# Side-chain recognition between a minibinder and a bacterial nucleotidyltransferase family protein

The target is a bacterial nucleotidyltransferase family protein.

Target sequence: MPAFDYRQAQEIRDVFAAHRVRYLFIGKSAAILLGFPDTTQDAHIYPDKSLENGRALVPALRQLGFDLSDTHAAEIERGKDFVQLKNGPFDVDLVFAPDGIEHFGEAWLRRVDIDGFPVCHLDDIIASKEASHRVKDIESLPRLPSFRKYWLNRRT

Starting minibinder: GKFTKEEREELQEYKRAVKHFKRQYRIFRARGFPQIAERYLENYLFFKEDGKRRLREFRRKHQ

All structures and effects on binding described here come from computation, not experiment.

## Step 1: E6A

Binder E6, in the first helix, had no lasting contact with the target. Its replacement was predicted to be tolerated. Alanine made no contact either, and the starting design remained the baseline.

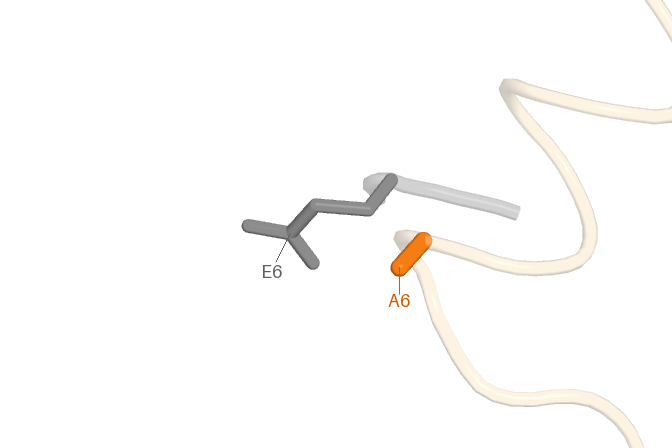
E6A, with no target residue near enough to draw; close-ups show old side chains in gray, new ones in orange and target residues in blue. Only one of the repeated predictions is pictured each time, with dashes for its possible hydrogen bonds; some don't hold up in repeat predictions, and the text doesn't count them.

## Step 2: R16A

Binder R16, also in the first helix, lay near the like charge of target R143. With alanine, predicted affinity was essentially unchanged, and the baseline stood. The close approach disappeared, so any repulsion had probably been minor.

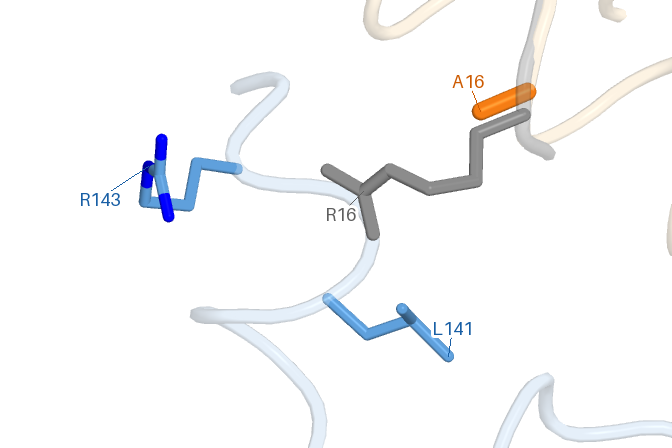
R16A with target L141 and R143.

## Step 3: H20N+Q35H+I36M+R39Q

Binder H20 rested on target P37. In the binder's second helix, Q35 and I36 hydrogen-bonded to target D115 and lay against I114, with I36 also reaching L33 and F117. Binder R39 touched target L34, I114 and R154.

The variant ranked far worse and was discarded. It could not be placed reliably on the target. Disturbing the closely fitted start of the second helix may have been responsible, but no mutation was isolated.

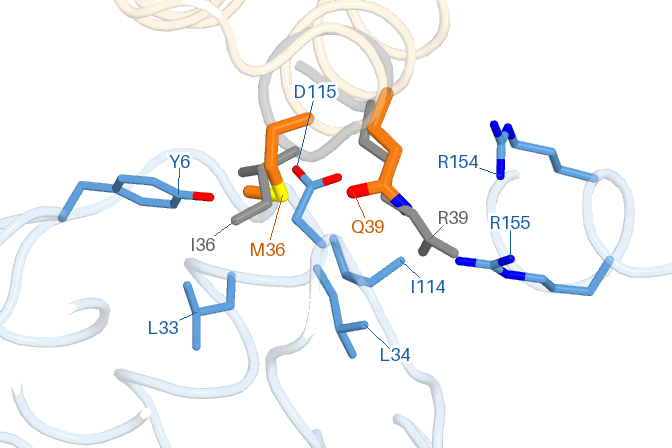
R39Q and I36M with target L33, L34, I114, D115 and R154.

## Step 4: F46T

Binder F46 leaned on target Y150 from the second helix. Threonine ranked about equally, leaving the baseline unchanged. It made no persistent contact, suggesting that this aromatic pairing contributed little.

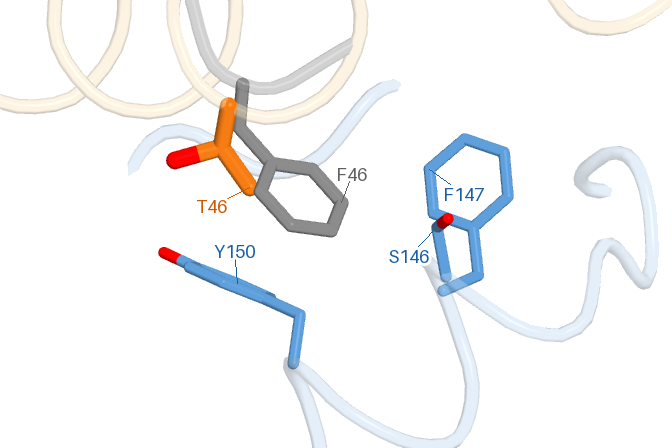
F46T with target S146, F147 and Y150.

## Step 5: F33W+N43H

Binder F33, in the loop between the helices, nestled among target Y6, Q10, D115 and F117. Binder N43 hydrogen-bonded to target Y150 and the backbone of G35.

A large predicted loss ruled out the pair, and no dependable binding arrangement emerged. Both replacements were bulkier, so either could have crowded its site.

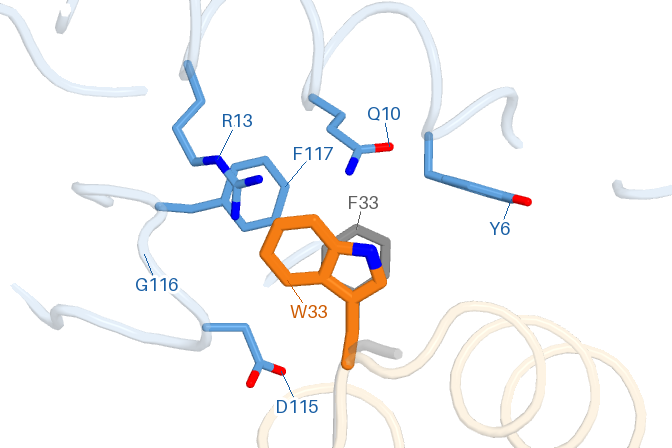
F33W, overlaid on the baseline complex, with target Y6, Q10, D115 and F117.

## Step 6: F33K+F46L

Binder F33 occupied that same partly aromatic site, while F46 met target Y150. The combination was predicted to be severely damaging and was dropped. The binder's placement again became uncertain. Since position 46 had accepted threonine, the likelier cause was lysine's charge among the target's rings, although it was not tested alone.

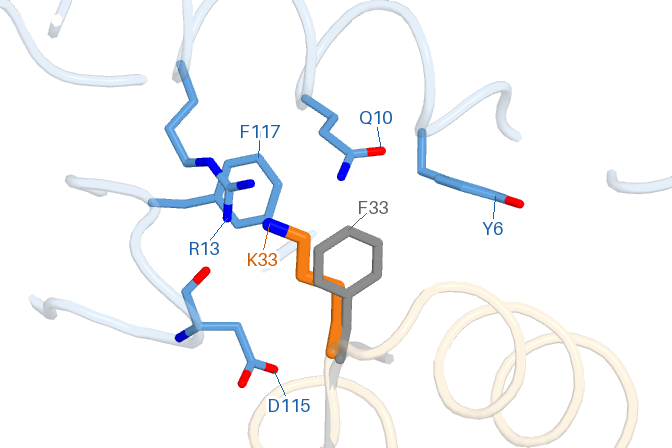
F33K, overlaid on the baseline complex, with target Y6, Q10, D115 and F117.

## Step 7: E13Y+Y14F

In the binder's first helix, E13 formed a salt bridge with target R143, and both E13 and Y14 touched target L144. Predicted affinity decreased sharply, so the baseline was retained. No trustworthy complex was obtained. Removing the acid opposite an arginine may have mattered, but the loss of the Y14 hydroxyl could not be assessed separately.

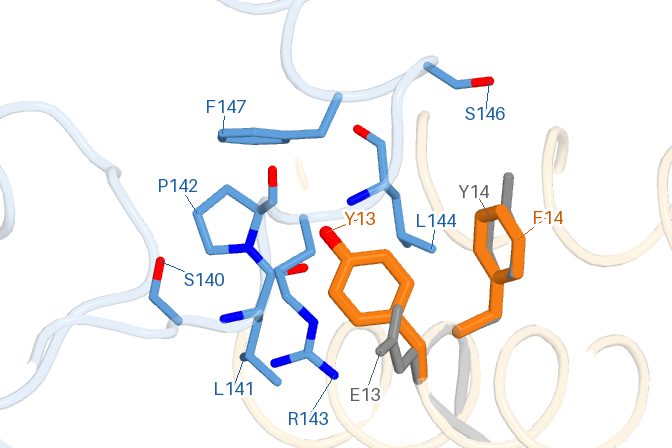
E13Y and Y14F, overlaid on the baseline complex, with target R143, L144 and F147.

## Step 8: A17D+Q24H

Neither A17 nor Q24, both in the binder's first helix, engaged the target consistently. The modelled interface improved, and this variant became the baseline.

Binder D17 formed a salt bridge with target R143, while H24 found no steady partner. The binder shifted: its E13 and Y14 left target L144, its F47 left target F147, and its N43 settled against target Y150. The new charge pair was a plausible cause, though inseparable from the shift and the second mutation.

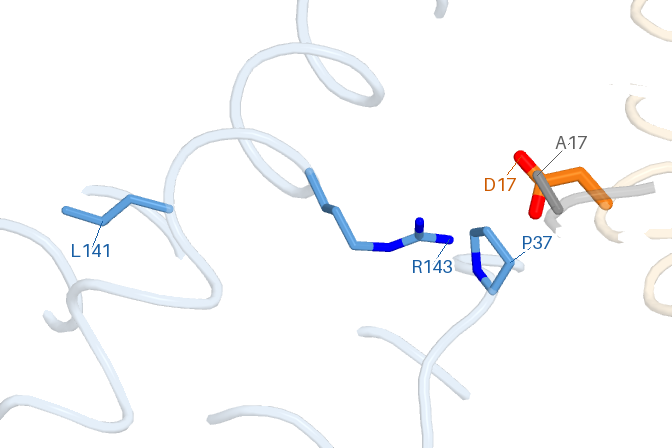
A17D with target P37, L141 and R143.

## Step 9: I27V

Binder I27, late in the first helix, touched target Y6. The shorter side chain was predicted to be tolerated, without displacing the baseline. Valine still reached the target ring, so the extra carbon seemed dispensable. Binder N43 lost its hydrogen bond to target Y150 at no evident net cost.

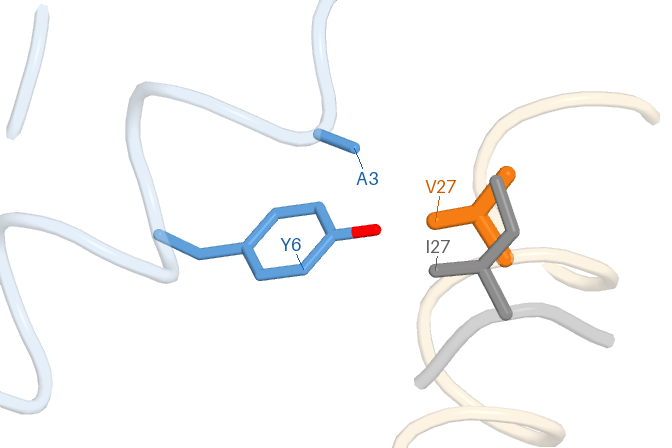
I27V with target A3 and Y6.

## Step 10: Q35S

Binder Q35 lay against target I114 and D115, making hydrogen bonds to D115 that involved both backbones. Serine brought neither a predicted gain nor a loss and was not adopted. It kept the I114 contact and its own backbone bond, and its hydroxyl also bonded to D115. A small polar residue apparently sufficed.

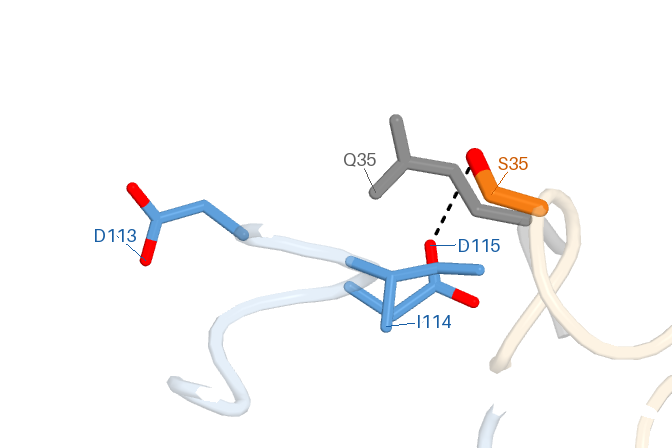
Q35S with target D113, I114 and D115.

## Step 11: F47A

Binder F47, in the second helix, now rested on target Y150. Predicted affinity increased with alanine, which entered the baseline.

A47 still touched that tyrosine, which gained a hydrogen bond from binder D17 and contact with binder F21. Binder N43 lost its bond to it, and binder E42 lost a salt bridge with target R154. Removing the bulky ring probably let the target tyrosine fit more closely against the binder's first helix.

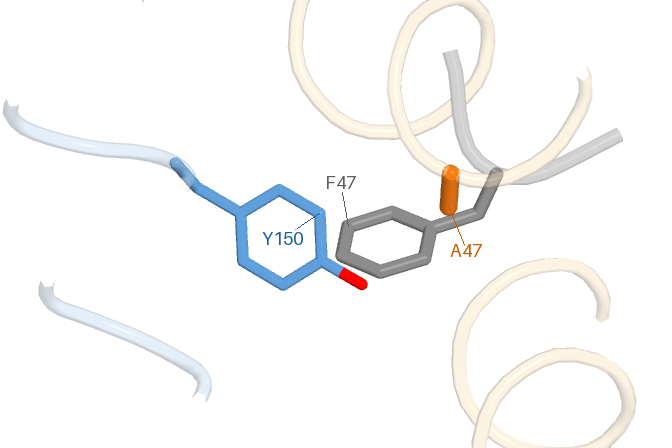
F47A with target Y150.

## Step 12: H20V+R26K+F33L+I36V

Binder H20 touched target P37, while R26 had no regular partner. Binder F33 met target Y6, Q10, D115 and F117, and binder I36 met target L33, I114, D115 and F117. Together the mutations were predicted to be advantageous and were carried forward.

Binder V20 stayed on target P37, and K26 remained free. Binder L33 gave up target Q10, and V36 gave up F117 but kept its backbone bond to D115. Elsewhere, binder E13 paired with target K149, D17 lay against target Y150 and F21 reached target F147, while binder I27 and N43 lost packing contacts. Compact hydrophobic residues may have allowed better seating, but none could be credited individually.

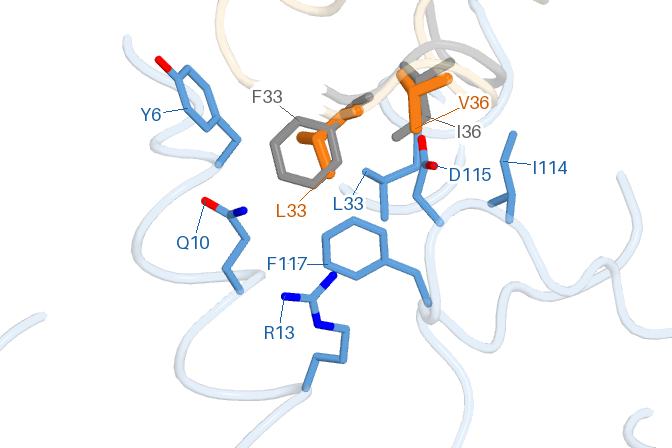
I36V and F33L with target Y6, L33, I114, D115 and F117.

## Step 13: N43S

Binder N43 hydrogen-bonded to the backbone of target G35. Serine ranked worse and was rejected. It bonded to target R154 instead, as did the backbone of binder R39, while the salt bridge from binder E13 to target K149 disappeared. Serine was probably too short to reach G35, and the substitute bonds did not appear to compensate.

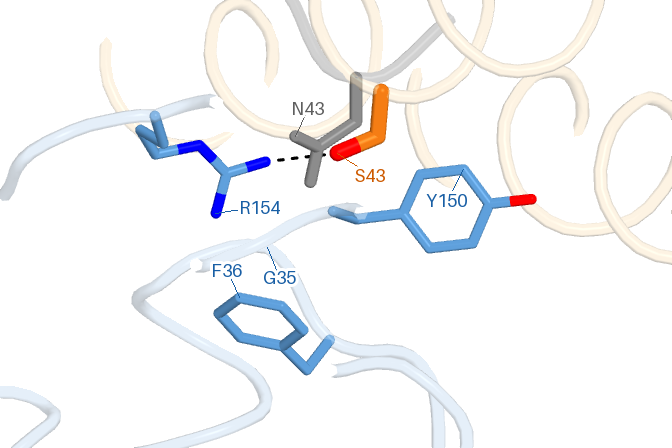
N43S with target G35, F36, Y150 and R154.

## Step 14: R39F+A47V

Binder R39 lay along target L34, I114 and R154, despite sharing the last one's charge, and binder A47 touched target Y150. The modelled interface deteriorated greatly, and the baseline stood.

Binder F39 kept target L34 and I114 and reached W151 and R155, but V47 lost Y150. Binder D17 also lost its bond to that tyrosine, and E13 and Y14 left target K149. Added bulk at either position may have disrupted the fit along this target helix, outweighing any relief of repulsion.

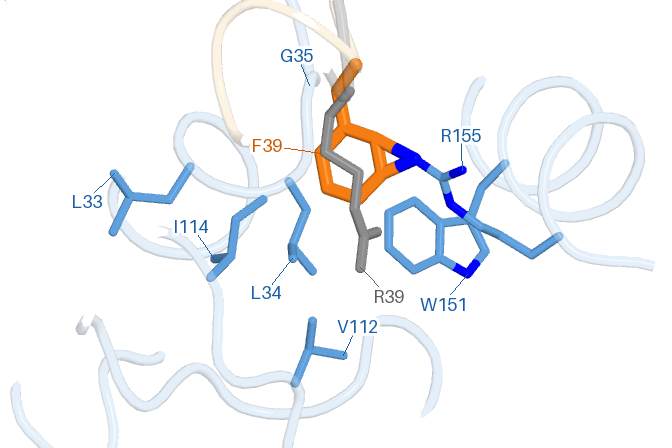
R39F with target L34, I114, W151 and R155.

## Step 15: Y40L

Binder Y40, in the second helix, covered target G35, F36 and P37 and hydrogen-bonded to the backbones of I32 and F36. Leucine caused a large predicted loss and was not kept.

It touched only target G35. Binder E13 lost its salt bridge to target K149, although D17 regained one with target R143. Tyrosine probably suited this loop because its ring supplied a broad surface and its hydroxyl reached the exposed backbone, a combination that leucine lacked.

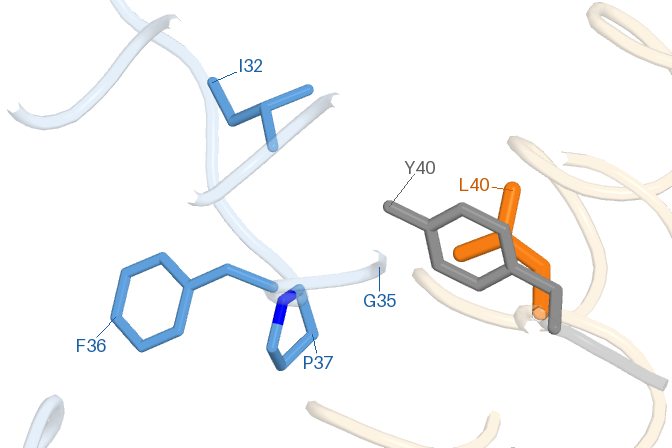
Y40L with target I32, G35, F36 and P37.

## Step 16: R31E+R39W+Y40T+F46L

Binder R31 lay against target Y6 and hydrogen-bonded to it. Binder R39 met target L34, I114 and R154, Y40 gripped the target's G35–P37 loop, and F46 touched target Y150 and N153. This set ranked far below the baseline and was abandoned.

Binder E31 paired with target R7, W39 added target W151, and L46 retained target Y150. Binder T40, however, only grazed target G35, and the bonds from binder E13 to target K149 and D17 to target Y150 vanished. Given step 15, losing Y40 could explain much of the result, though the other mutations may have contributed.

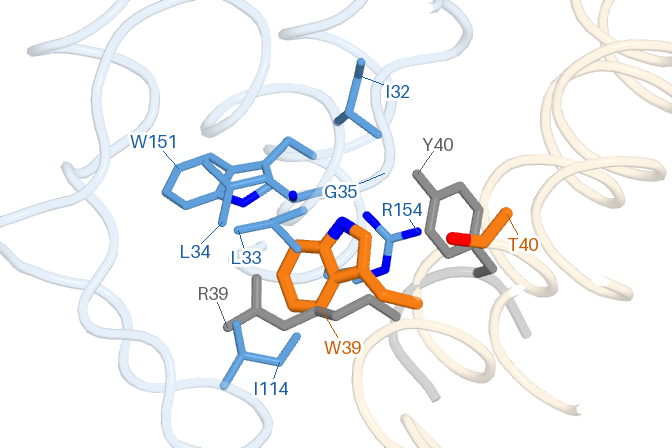
R39W and Y40T with target I32, L34, G35, W151 and R154.

## Step 17: D17L+Y40T

Binder D17 touched and hydrogen-bonded to target Y150, while Y40 held the target's G35–P37 loop. Predicted affinity decreased steeply, and the baseline was kept.

The binder shifted, placing L17 against target P37 and F147 and moving its E13 and Y14 from target K149 to L144. Binder T40 again scarcely reached the loop. The new hydrophobic contacts apparently could not make up for the lost polar ones, but the effect of D17L alone remained unknown.

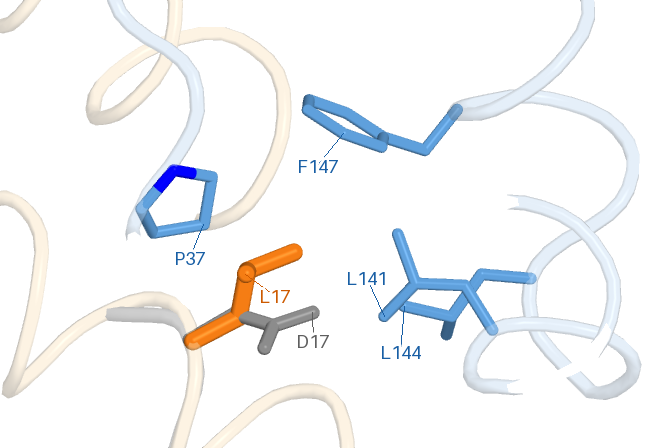
D17L with target P37, L141, L144 and F147, the baseline binder overlaid on the new arrangement.

## The final design

The best design came from step 12 and carried A17D+H20V+Q24H+R26K+F33L+I36V+F47A. It ranked far better than the start, with a confidently modelled interface.

Final sequence: GKFTKEEREELQEYKRDVKVFKRHYKIFRARGLPQVAERYLENYLFAKEDGKRRLREFRRKHQ

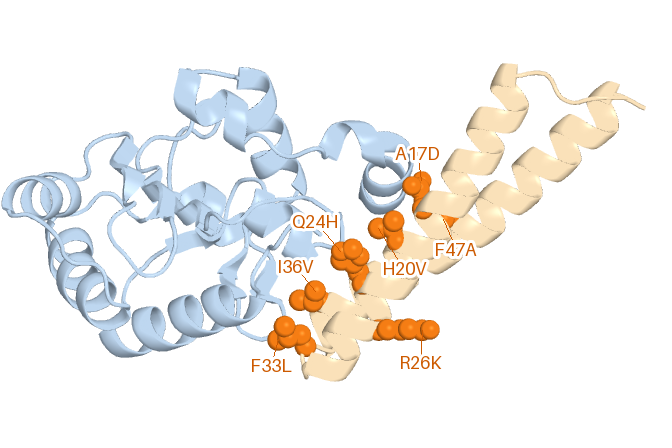
The final complex, with the target pale blue, the binder pale orange and side chains differing from the start as orange spheres.

## What this target wants from a binder

The predictions favor tyrosine at binder position 40 and asparagine at 43, both hydrogen-bonding to the target backbone around G35. Single mutations supported each. Binder V20, F21 and H24 flanked this site at target P37.

Around target Y150, they favor a small residue at binder position 47, alongside F21 and a hydrogen-bonding D17, with binder E13 paired to target K149. Near target Y6, I114 and D115, they favor compact hydrophobic residues at binder positions 33 and 36, though that evidence came from combined mutations. Binder position 35 accepted glutamine or serine, and positions 6, 16, 27 and 46 also tolerated smaller residues.

The changes to avoid, by these predictions, are replacing binder Y40 with leucine or threonine, shortening N43 and restoring bulk at 47. Tryptophan or lysine at 33, aromatics at 39 and tyrosine at 13 also warrant caution, although each appeared only within a damaging combination.